# Minibinder swaps against a Desulfovibrio antirestriction protein

Target, an antirestriction protein from an unclassified Desulfovibrio (possibly a single domain): MSQKITDDLITESLIPTEKMLDAIIRHFGVGATAVEMTVYAYMRHLCPDYDGGMWNYYELSNGGFYMAPEGEMFYNLVSPNSYEDAMTSKEAGITACLFAFSFVAGKYQSQRLCNHYEWLWEYTSYCGSNSAQKILAAID

Starting binder, 81 residues: SELDDYLDRQAEYGEQLEEASSAEEIREILEEMIEDYVAFGAENGPIAENVAERFEFSFEGFSEESLEVIREYLEEWEAEN

This is the structural model for those sequences.
Amino acid sequence: MSQKITDDLITESLIPTEKMLDAIIRHFGVGATAVEMTVYAYMRHLCPDYDGGMWNYYELSNGGFYMAPEGEMFYNLVSPNSYEDAMTSKEAGITACLFAFSFVAGKYQSQRLCNHYEWLWEYTSYCGSNSAQKILAAID
Amino acid sequence: SELDDYLDRQAEYGEQLEEASSAEEIREILEEMIEDYVAFGAENGPIAENVAERFEFSFEGFSEESLEVIREYLEEWEAEN
């Protein structure tokens, strides 16, 4: 358990469009295209009403990263563990990223992807208790 | 699965990049890697518009200057890992 929860807030910053390629290469190196595509594949798998669209990239102050669909849409998310709920773009994006980072980490045996999973997982407790509960239920 | 096959191909491109010895070889590998990425996204249902915009960026091409920057970045990354 962290002993500095109140002093170690995790914040997000929107990555500007012109910096998105540089950022994903910085976070994932040569694996950037694999990670990004796996996120999209999980979004399509988890959310039957997802049909594409623009995504935003976010930098986390703890070193993490996530992507989420642009806009204020709600998606019906259906997880492999049978959890089903309405999620915002941010909630669904974070959920898809957690699944994708875990999958690629296992597939590539990548500590880098394990670290990104943990950093994003830590951030969920800063998204609000309702959002955190939904995301954690979906990935459990 | 098709995702598993895609990930296997992307890992092979990564290995080729680590072994590449010239800017031209790196460019060829990146072009194939990006073409596979775009083809897989288009073939496997709805894709993010980010993929579509990267596709347009890729077709406008990597300038020789952009390829040099990418090569230097990959060499720096490899030296750190």

The site was largely helical. It included the target's Ile25, Val30, the stretch from Thr33 to Arg44, and Phe103, Lys107 and Tyr108, along with a loop running from Asp51 into the strand at Trp55. All structures and binding effects here came from computation, and none were measured. Each mutant was built on, and compared with, the best design so far, called the template.

Mutant 1. Binder Asn50 went to Lys and Tyr73 to Phe. Asn50 had hydrogen-bonded to the backbone of target Trp55, while Tyr73 had lain against target Ile25 and bonded to its backbone. Following these swaps, the binder was predicted to bind far less tightly, and the template stayed. No reliable bound structure emerged. Both swaps altered a hydrogen-bonding group, but their effects could not be separated.

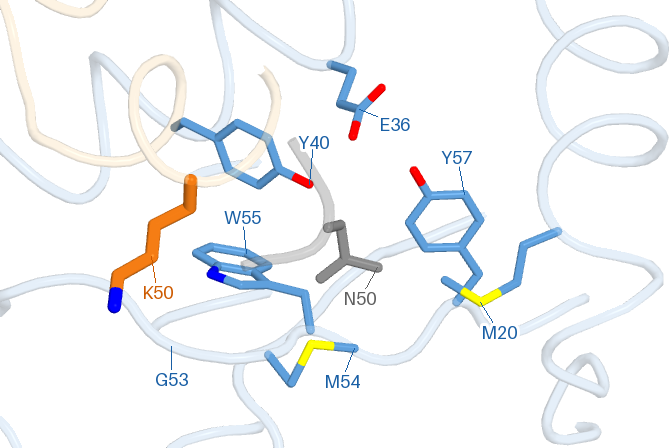
Asn50 to Lys, laid onto the earlier design's pose near target Met54 and Trp55, with the old side chain gray, the new one orange and target residues blue. Throughout, dashed lines are the polar contacts of just the one model drawn; the discussion ignores those that don't recur across predictions.

Mutant 2. Binder Asn44 went to Tyr and Glu53 to His. Asn44 had bonded through its backbone to target Arg44, and Glu53 had rested on target Met54. The predicted outcome for engagement of the target was essentially no change, so neither swap was kept. Tyr44 only grazed Arg44, and His53 took over the Met54 contact. The new rings apparently found little extra surface to cover.

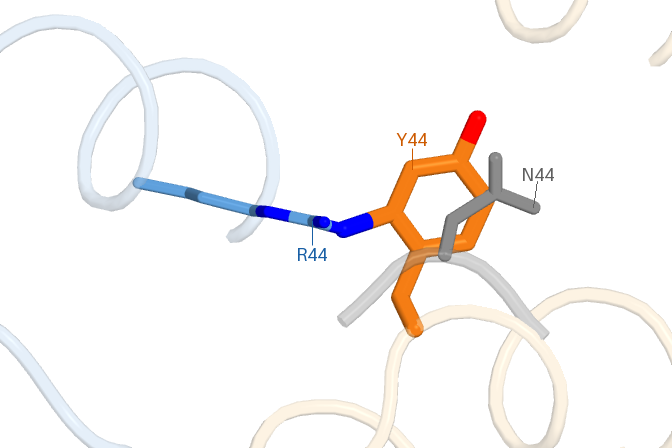
Asn44 to Tyr beside target Arg44.

Mutant 3. Binder Gly14 went to Ile and Pro46 to Asn. Gly14, in the first helix, had scarcely reached target Val30; Pro46, in a loop, had sat against target Arg44 and Asp51. The computed affinity exceeded that of the template, and this mutant replaced it. Ile14 packed against Val30, and Asn46 hydrogen-bonded to Arg44. Either could have helped, since one covered a nonpolar side chain and the other gave a charged one a polar partner.

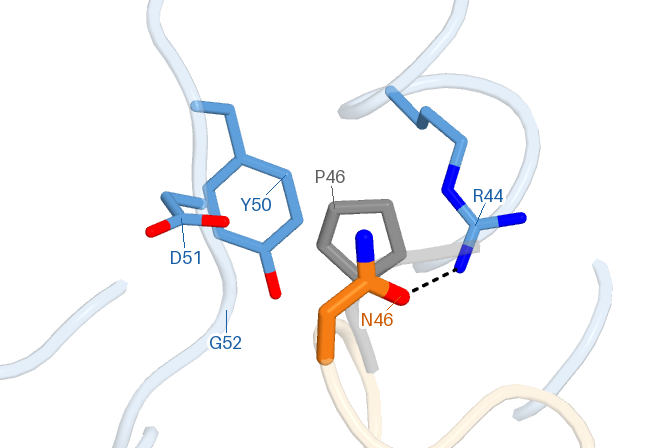
Pro46 to Asn among target Arg44, Tyr50, Asp51 and Gly52.

Mutant 4. Binder Gln10 went to Met and Tyr37 to Val. Gln10 had hydrogen-bonded to target Thr33. Tyr37, in the second helix, had covered target Thr33, Glu36 and Met37 and bonded to Glu36. This form was predicted to grip the target far less tightly and was dropped. It could not be placed on the target with confidence, leaving no contacts to show which swap was responsible.

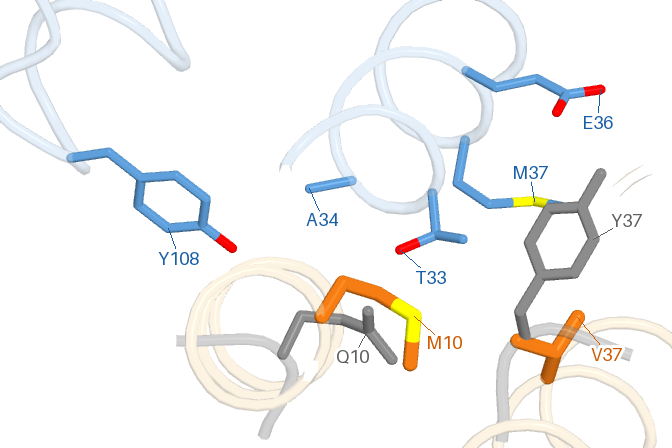
Tyr37 to Val and Gln10 to Met, laid onto the earlier design's pose near target Thr33, Ala34, Glu36 and Met37.

Mutant 5. Binder Tyr37 went to Gly and Ala48 to Asn. Tyr37 still lay over target Thr33, Glu36 and Met37, while Ala48, in a loop, had no consistent contact in this template. With these swaps, the binder was expected to bind far more tightly, and it became the template. Gly37 just brushed Thr33 and Met37. Asn48 packed against target Gly52 and bonded to it, including backbone to backbone. The loop may have gained an anchor, or removing the ring may have let the helices settle better. Either way, the tyrosine's contacts were dispensable here, so their loss alone probably did not explain mutant 4.

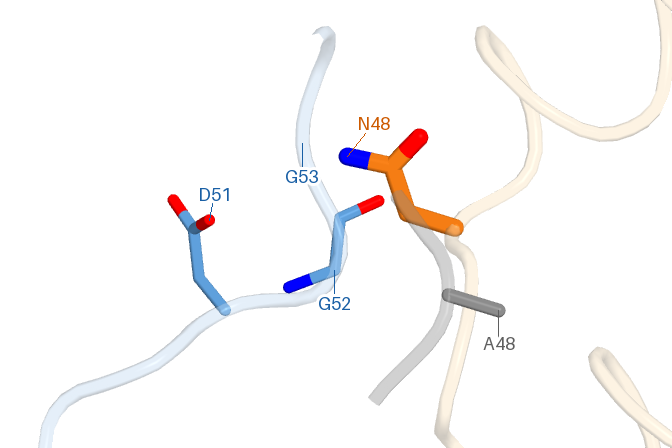
Ala48 to Asn near target Asp51, Gly52 and Gly53, with the old binder laid onto the new pose.

Mutant 6. Binder Ile14 went to Val and Ser63 to Leu. Ile14 had packed against target Val30, and Ser63, in a loop, had hydrogen-bonded to target Asp22. The modelled result for engagement was a large loss, and the template stood. Val14 still reached Val30, but Leu63 held no lasting contact. Leucine has no hydroxyl to offer a carboxylate, a plausible cause, although the shorter side chain at 14 may also have mattered.

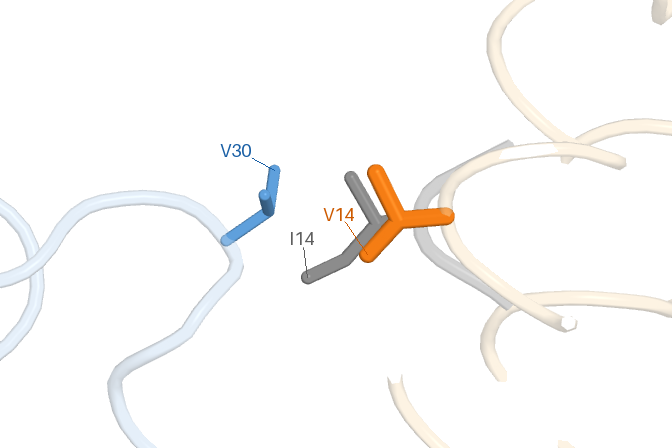
Ile14 to Val beside target Val30.

Mutant 7. Binder Leu7 and Ile70 both went to Glu. Leu7 had nestled among target Ala34, Phe103, Lys107 and Tyr108, with a backbone bond to Tyr108. Ile70, in the fourth helix, had covered target Ile25, Gly29 and Val30. Predicted affinity trailed the template's by a wide margin, and both swaps were discarded. The complex had no dependable pose. Each swap put a carboxylate on a mostly nonpolar patch, where shedding its water would probably be costly.

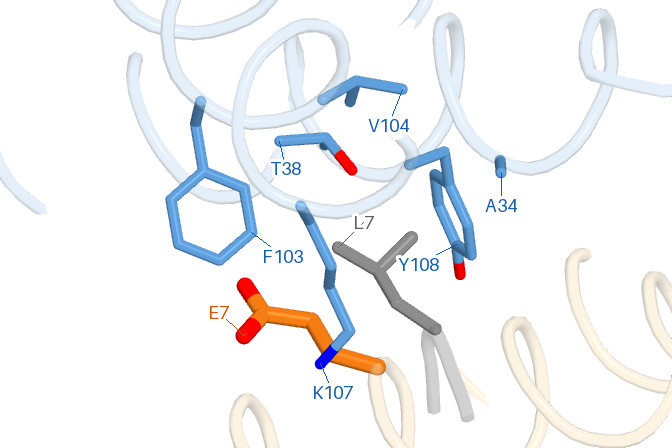
Leu7 to Glu among target Ala34, Phe103, Lys107 and Tyr108.

Mutant 8. Binder Phe40 went to Lys and Glu76 to Arg. Phe40 had rested on target Met37, and Glu76 had formed a salt bridge with target Arg112. This form was computed to grip much less tightly and was set aside. Its position on the target was uncertain. Lysine likely suited the greasy methionine poorly, and arginine would have faced another positive charge.

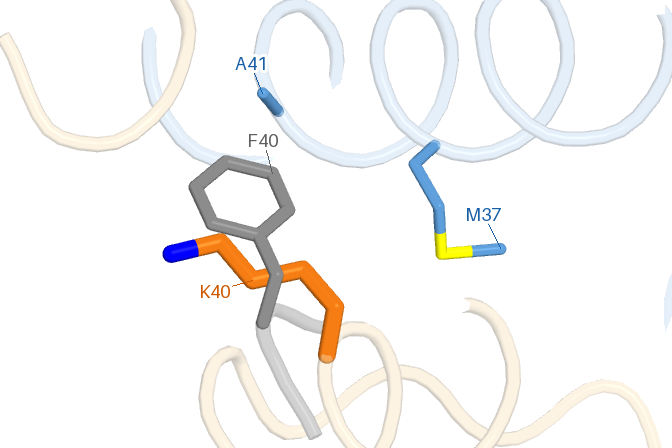
Phe40 to Lys near target Met37 and Ala41.

Mutant 9. Binder Ile14 went to Met and Asn44 to Phe. Ile14 had lain against target Val30, while Asn44 now only skimmed target Arg44. After these swaps, the binder was predicted to bind far more weakly, so the template remained. Met14 reached target Tyr108 as well as Val30, and Phe44 grazed target Ala41 and Arg44. However, binder Leu7 lost target Ala34, and binder Asn46 lost target Tyr40 and Ala41. The bulkier side chains may have unseated neighboring contacts, though a ring at 44 had been tolerated on the earlier template in mutant 2.

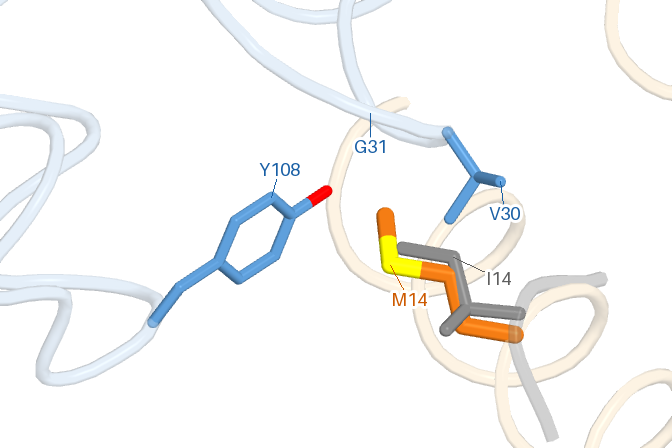
Ile14 to Met near target Val30, Gly31 and Tyr108.

Mutant 10. Binder Phe55 went to Gly and Leu74 to Pro. Phe55, in the third helix, had covered target Glu36, Met37 and Tyr40; Leu74, in the fourth, had touched target Val30. The predicted effect on engagement was a loss, and neither swap was retained. Both positions let go of the target, and the pose shifted, parting binder Ile14 from Val30. Glycine and proline both tend to destabilize helices, so the binder's own shape may have suffered along with its packing.

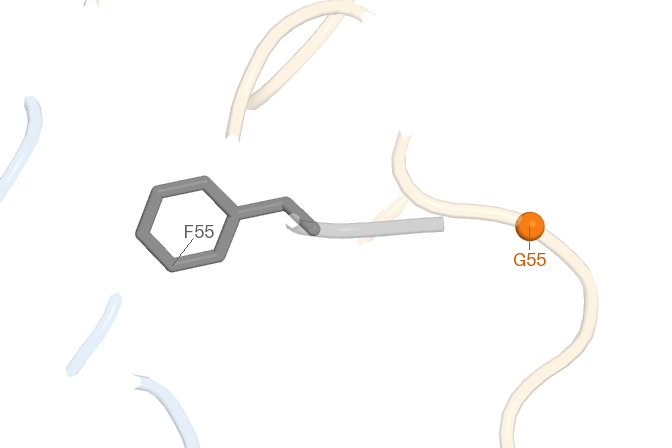
Phe55 to Gly, with the old binder laid onto the new pose and no target residue near enough to draw.

Mutant 11. Binder Ser58 went to Asn and Phe62 to Leu. Ser58, in the third helix, had lacked a regular partner, and Phe62, in the following loop, had lain on target Leu21 and Ile25. The expected affinity surpassed that of the template, and this mutant took its place. Asn58 bonded to the backbone of target Thr17 and packed against target Glu18 and Leu21. Leu62 kept both nonpolar contacts and added target Asp22, to which binder Ser63 gained a backbone bond. A longer polar side chain and a smaller nonpolar one seemed together to fit this edge more closely.

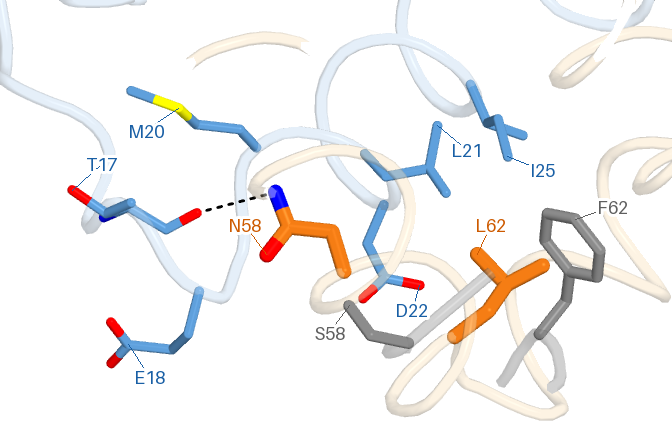
Phe62 to Leu and Ser58 to Asn beside target Thr17, Glu18, Leu21, Asp22 and Ile25.

Mutant 12. Binder Ala11 went to Gly and Asn50 to Glu. Ala11 had been in faint contact with target Tyr108, and Asn50 now rested on target Met54. This form was modelled to grip about as tightly as the template, which was kept. Gly11 and Glu50 made the same contacts as their predecessors, suggesting that neither original side chain was essential.

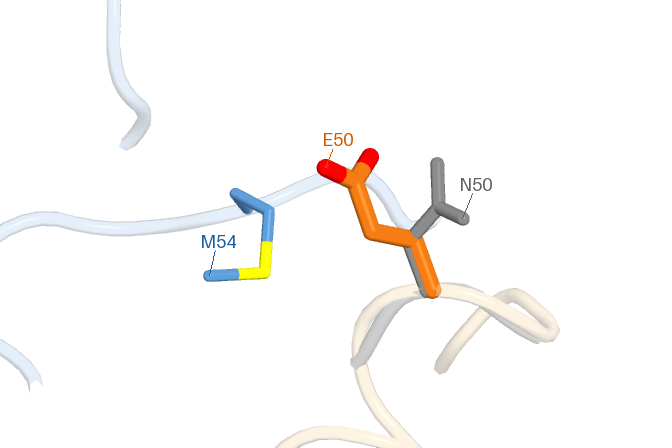
Asn50 to Glu beside target Met54.

Mutant 13. Binder Phe55 went to Ile and Tyr73 to Glu. Phe55 had covered target Glu36, Met37 and Tyr40. Tyr73 had lain against target Phe28, Gly29 and Arg112, bonding to Arg112 and to the backbone of target Arg26. With both swaps, the binder was predicted to bind about as tightly as before, and the template was unchanged. Ile55 only brushed Glu36 and Met37, while Glu73 kept Gly29 and formed a salt bridge with Arg112. The new charge pair may have offset the reduced packing.

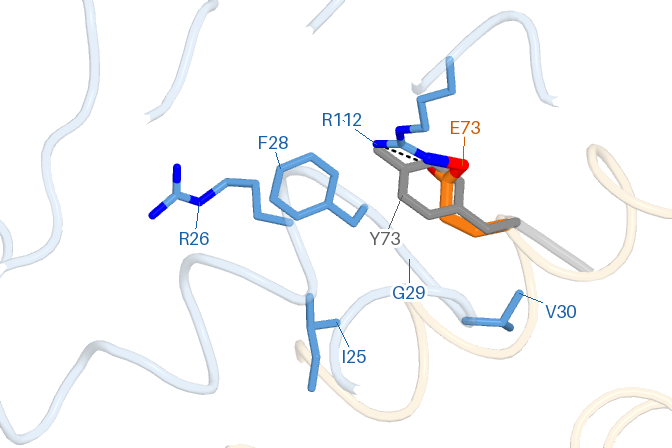
Tyr73 to Glu near target Arg26, Phe28, Gly29 and Arg112.

Mutant 14. Binder Ala11 went to Gly and Gly41 to Ser. Ala11 had grazed target Tyr108, and Gly41, in the second helix, had made no steady contact. The computed outcome for engagement was a large loss, and the mutant was dropped. Gly11 still grazed Tyr108, and Ser41 just reached target Met37. Binder Arg54 lost its salt bridge to target Glu36 and its contacts with target Tyr40 and Tyr57. Since Gly11 had been tolerated in mutant 12, serine was the likelier cause, perhaps through crowding.

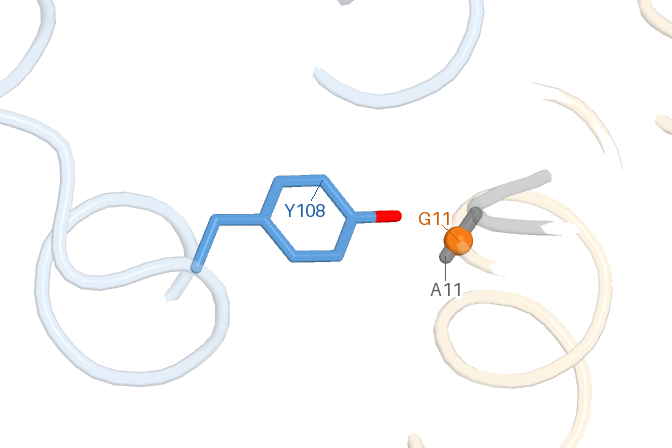
Ala11 to Gly beside target Tyr108.

Mutant 15. Binder Gly41 went to Ser and Tyr73 to Glu. Gly41 had no regular target partner, while Tyr73 had spanned target Arg26, Phe28, Gly29 and Arg112. Predicted affinity fell far below the template's, and the swaps were not kept. Glu73 paired with Arg112 as in mutant 13, and Ser41 skimmed target Met37 and Tyr40. Binder Asn46 lost target Tyr40 and Ala41, and binder Asn48 lost its backbone-to-backbone bond with target Gly52. Ser41 thus accompanied two large losses whose partner swaps were tolerated elsewhere, which suggested there was little room for a side chain at 41.

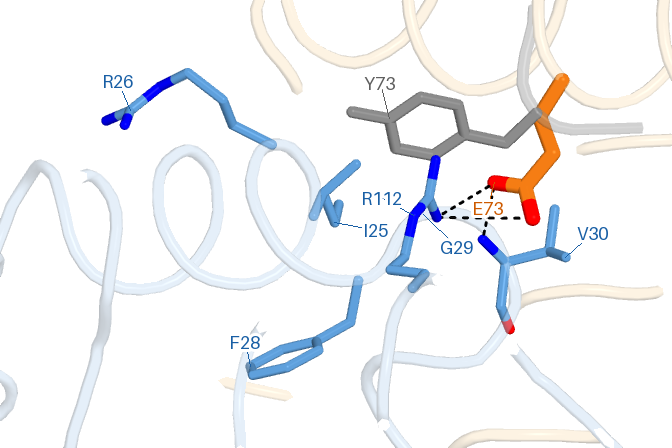
Tyr73 to Glu with target Ile25, Arg26, Gly29 and Arg112 nearby.

Mutant 16. Binder Val51 went to Ile and Glu76 to Arg. Val51 had fitted against target Tyr40, Gly53 and Met54, and Glu76 had paired with target Arg112. This form was predicted to grip less tightly, and the template stayed. Ile51 lost Gly53, Arg76 sat close to Arg112, and binder Glu80 lost target Ser110 and Gln111. Charge repulsion was a likely contributor, consistent with mutant 8, though Arg76 was never tested alone.

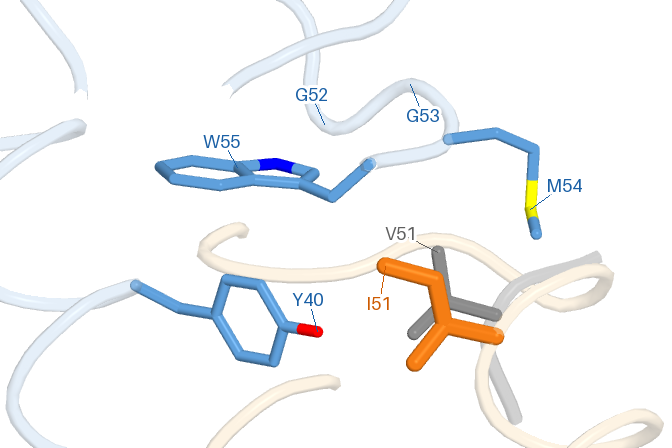
Val51 to Ile among target Tyr40, Gly53 and Met54.

The best design overall was mutant 11, predicted with a confident interface to bind far better than the starting binder. It carried Gly14 to Ile, Tyr37 to Gly, Pro46 to Asn, Ala48 to Asn, Ser58 to Asn and Phe62 to Leu.

Final sequence: SELDDYLDRQAEYIEQLEEASSAEEIREILEEMIEDGVAFGAENGNINENVAERFEFNFEGLSEESLEVIREYLEEWEAEN

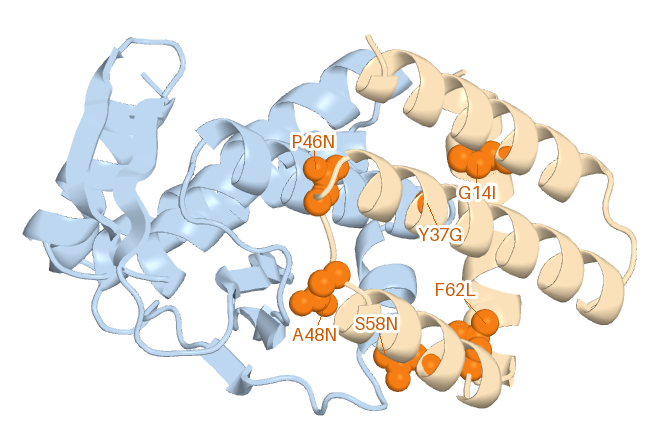
The whole final complex, with the target pale blue, the binder pale orange and side chains that differ from the start as orange spheres.

The swaps came in pairs, so preferences at single positions remained inferences. The predictions favored nonpolar binder side chains on the target's nonpolar patches: Leu7 at Phe103 and Tyr108, Ile14 and Ile70 at Val30, Phe40 at Met37, and Leu62 at Leu21 and Ile25. They favored polar partners around these patches: binder Asn46 near target Arg44, Asn48 and Asn58 on exposed target backbone, Ser63 at target Asp22, Arg54 at target Glu36, and Glu76 at target Arg112. Glycine was favored at binder positions 37 and 41, while 11, 50, 53, 55 and 73 tolerated some change. The predictions argued against charges on the nonpolar patches, a positive charge facing target Arg112, serine at binder 41, and helix-breaking swaps at binder 55 and 74.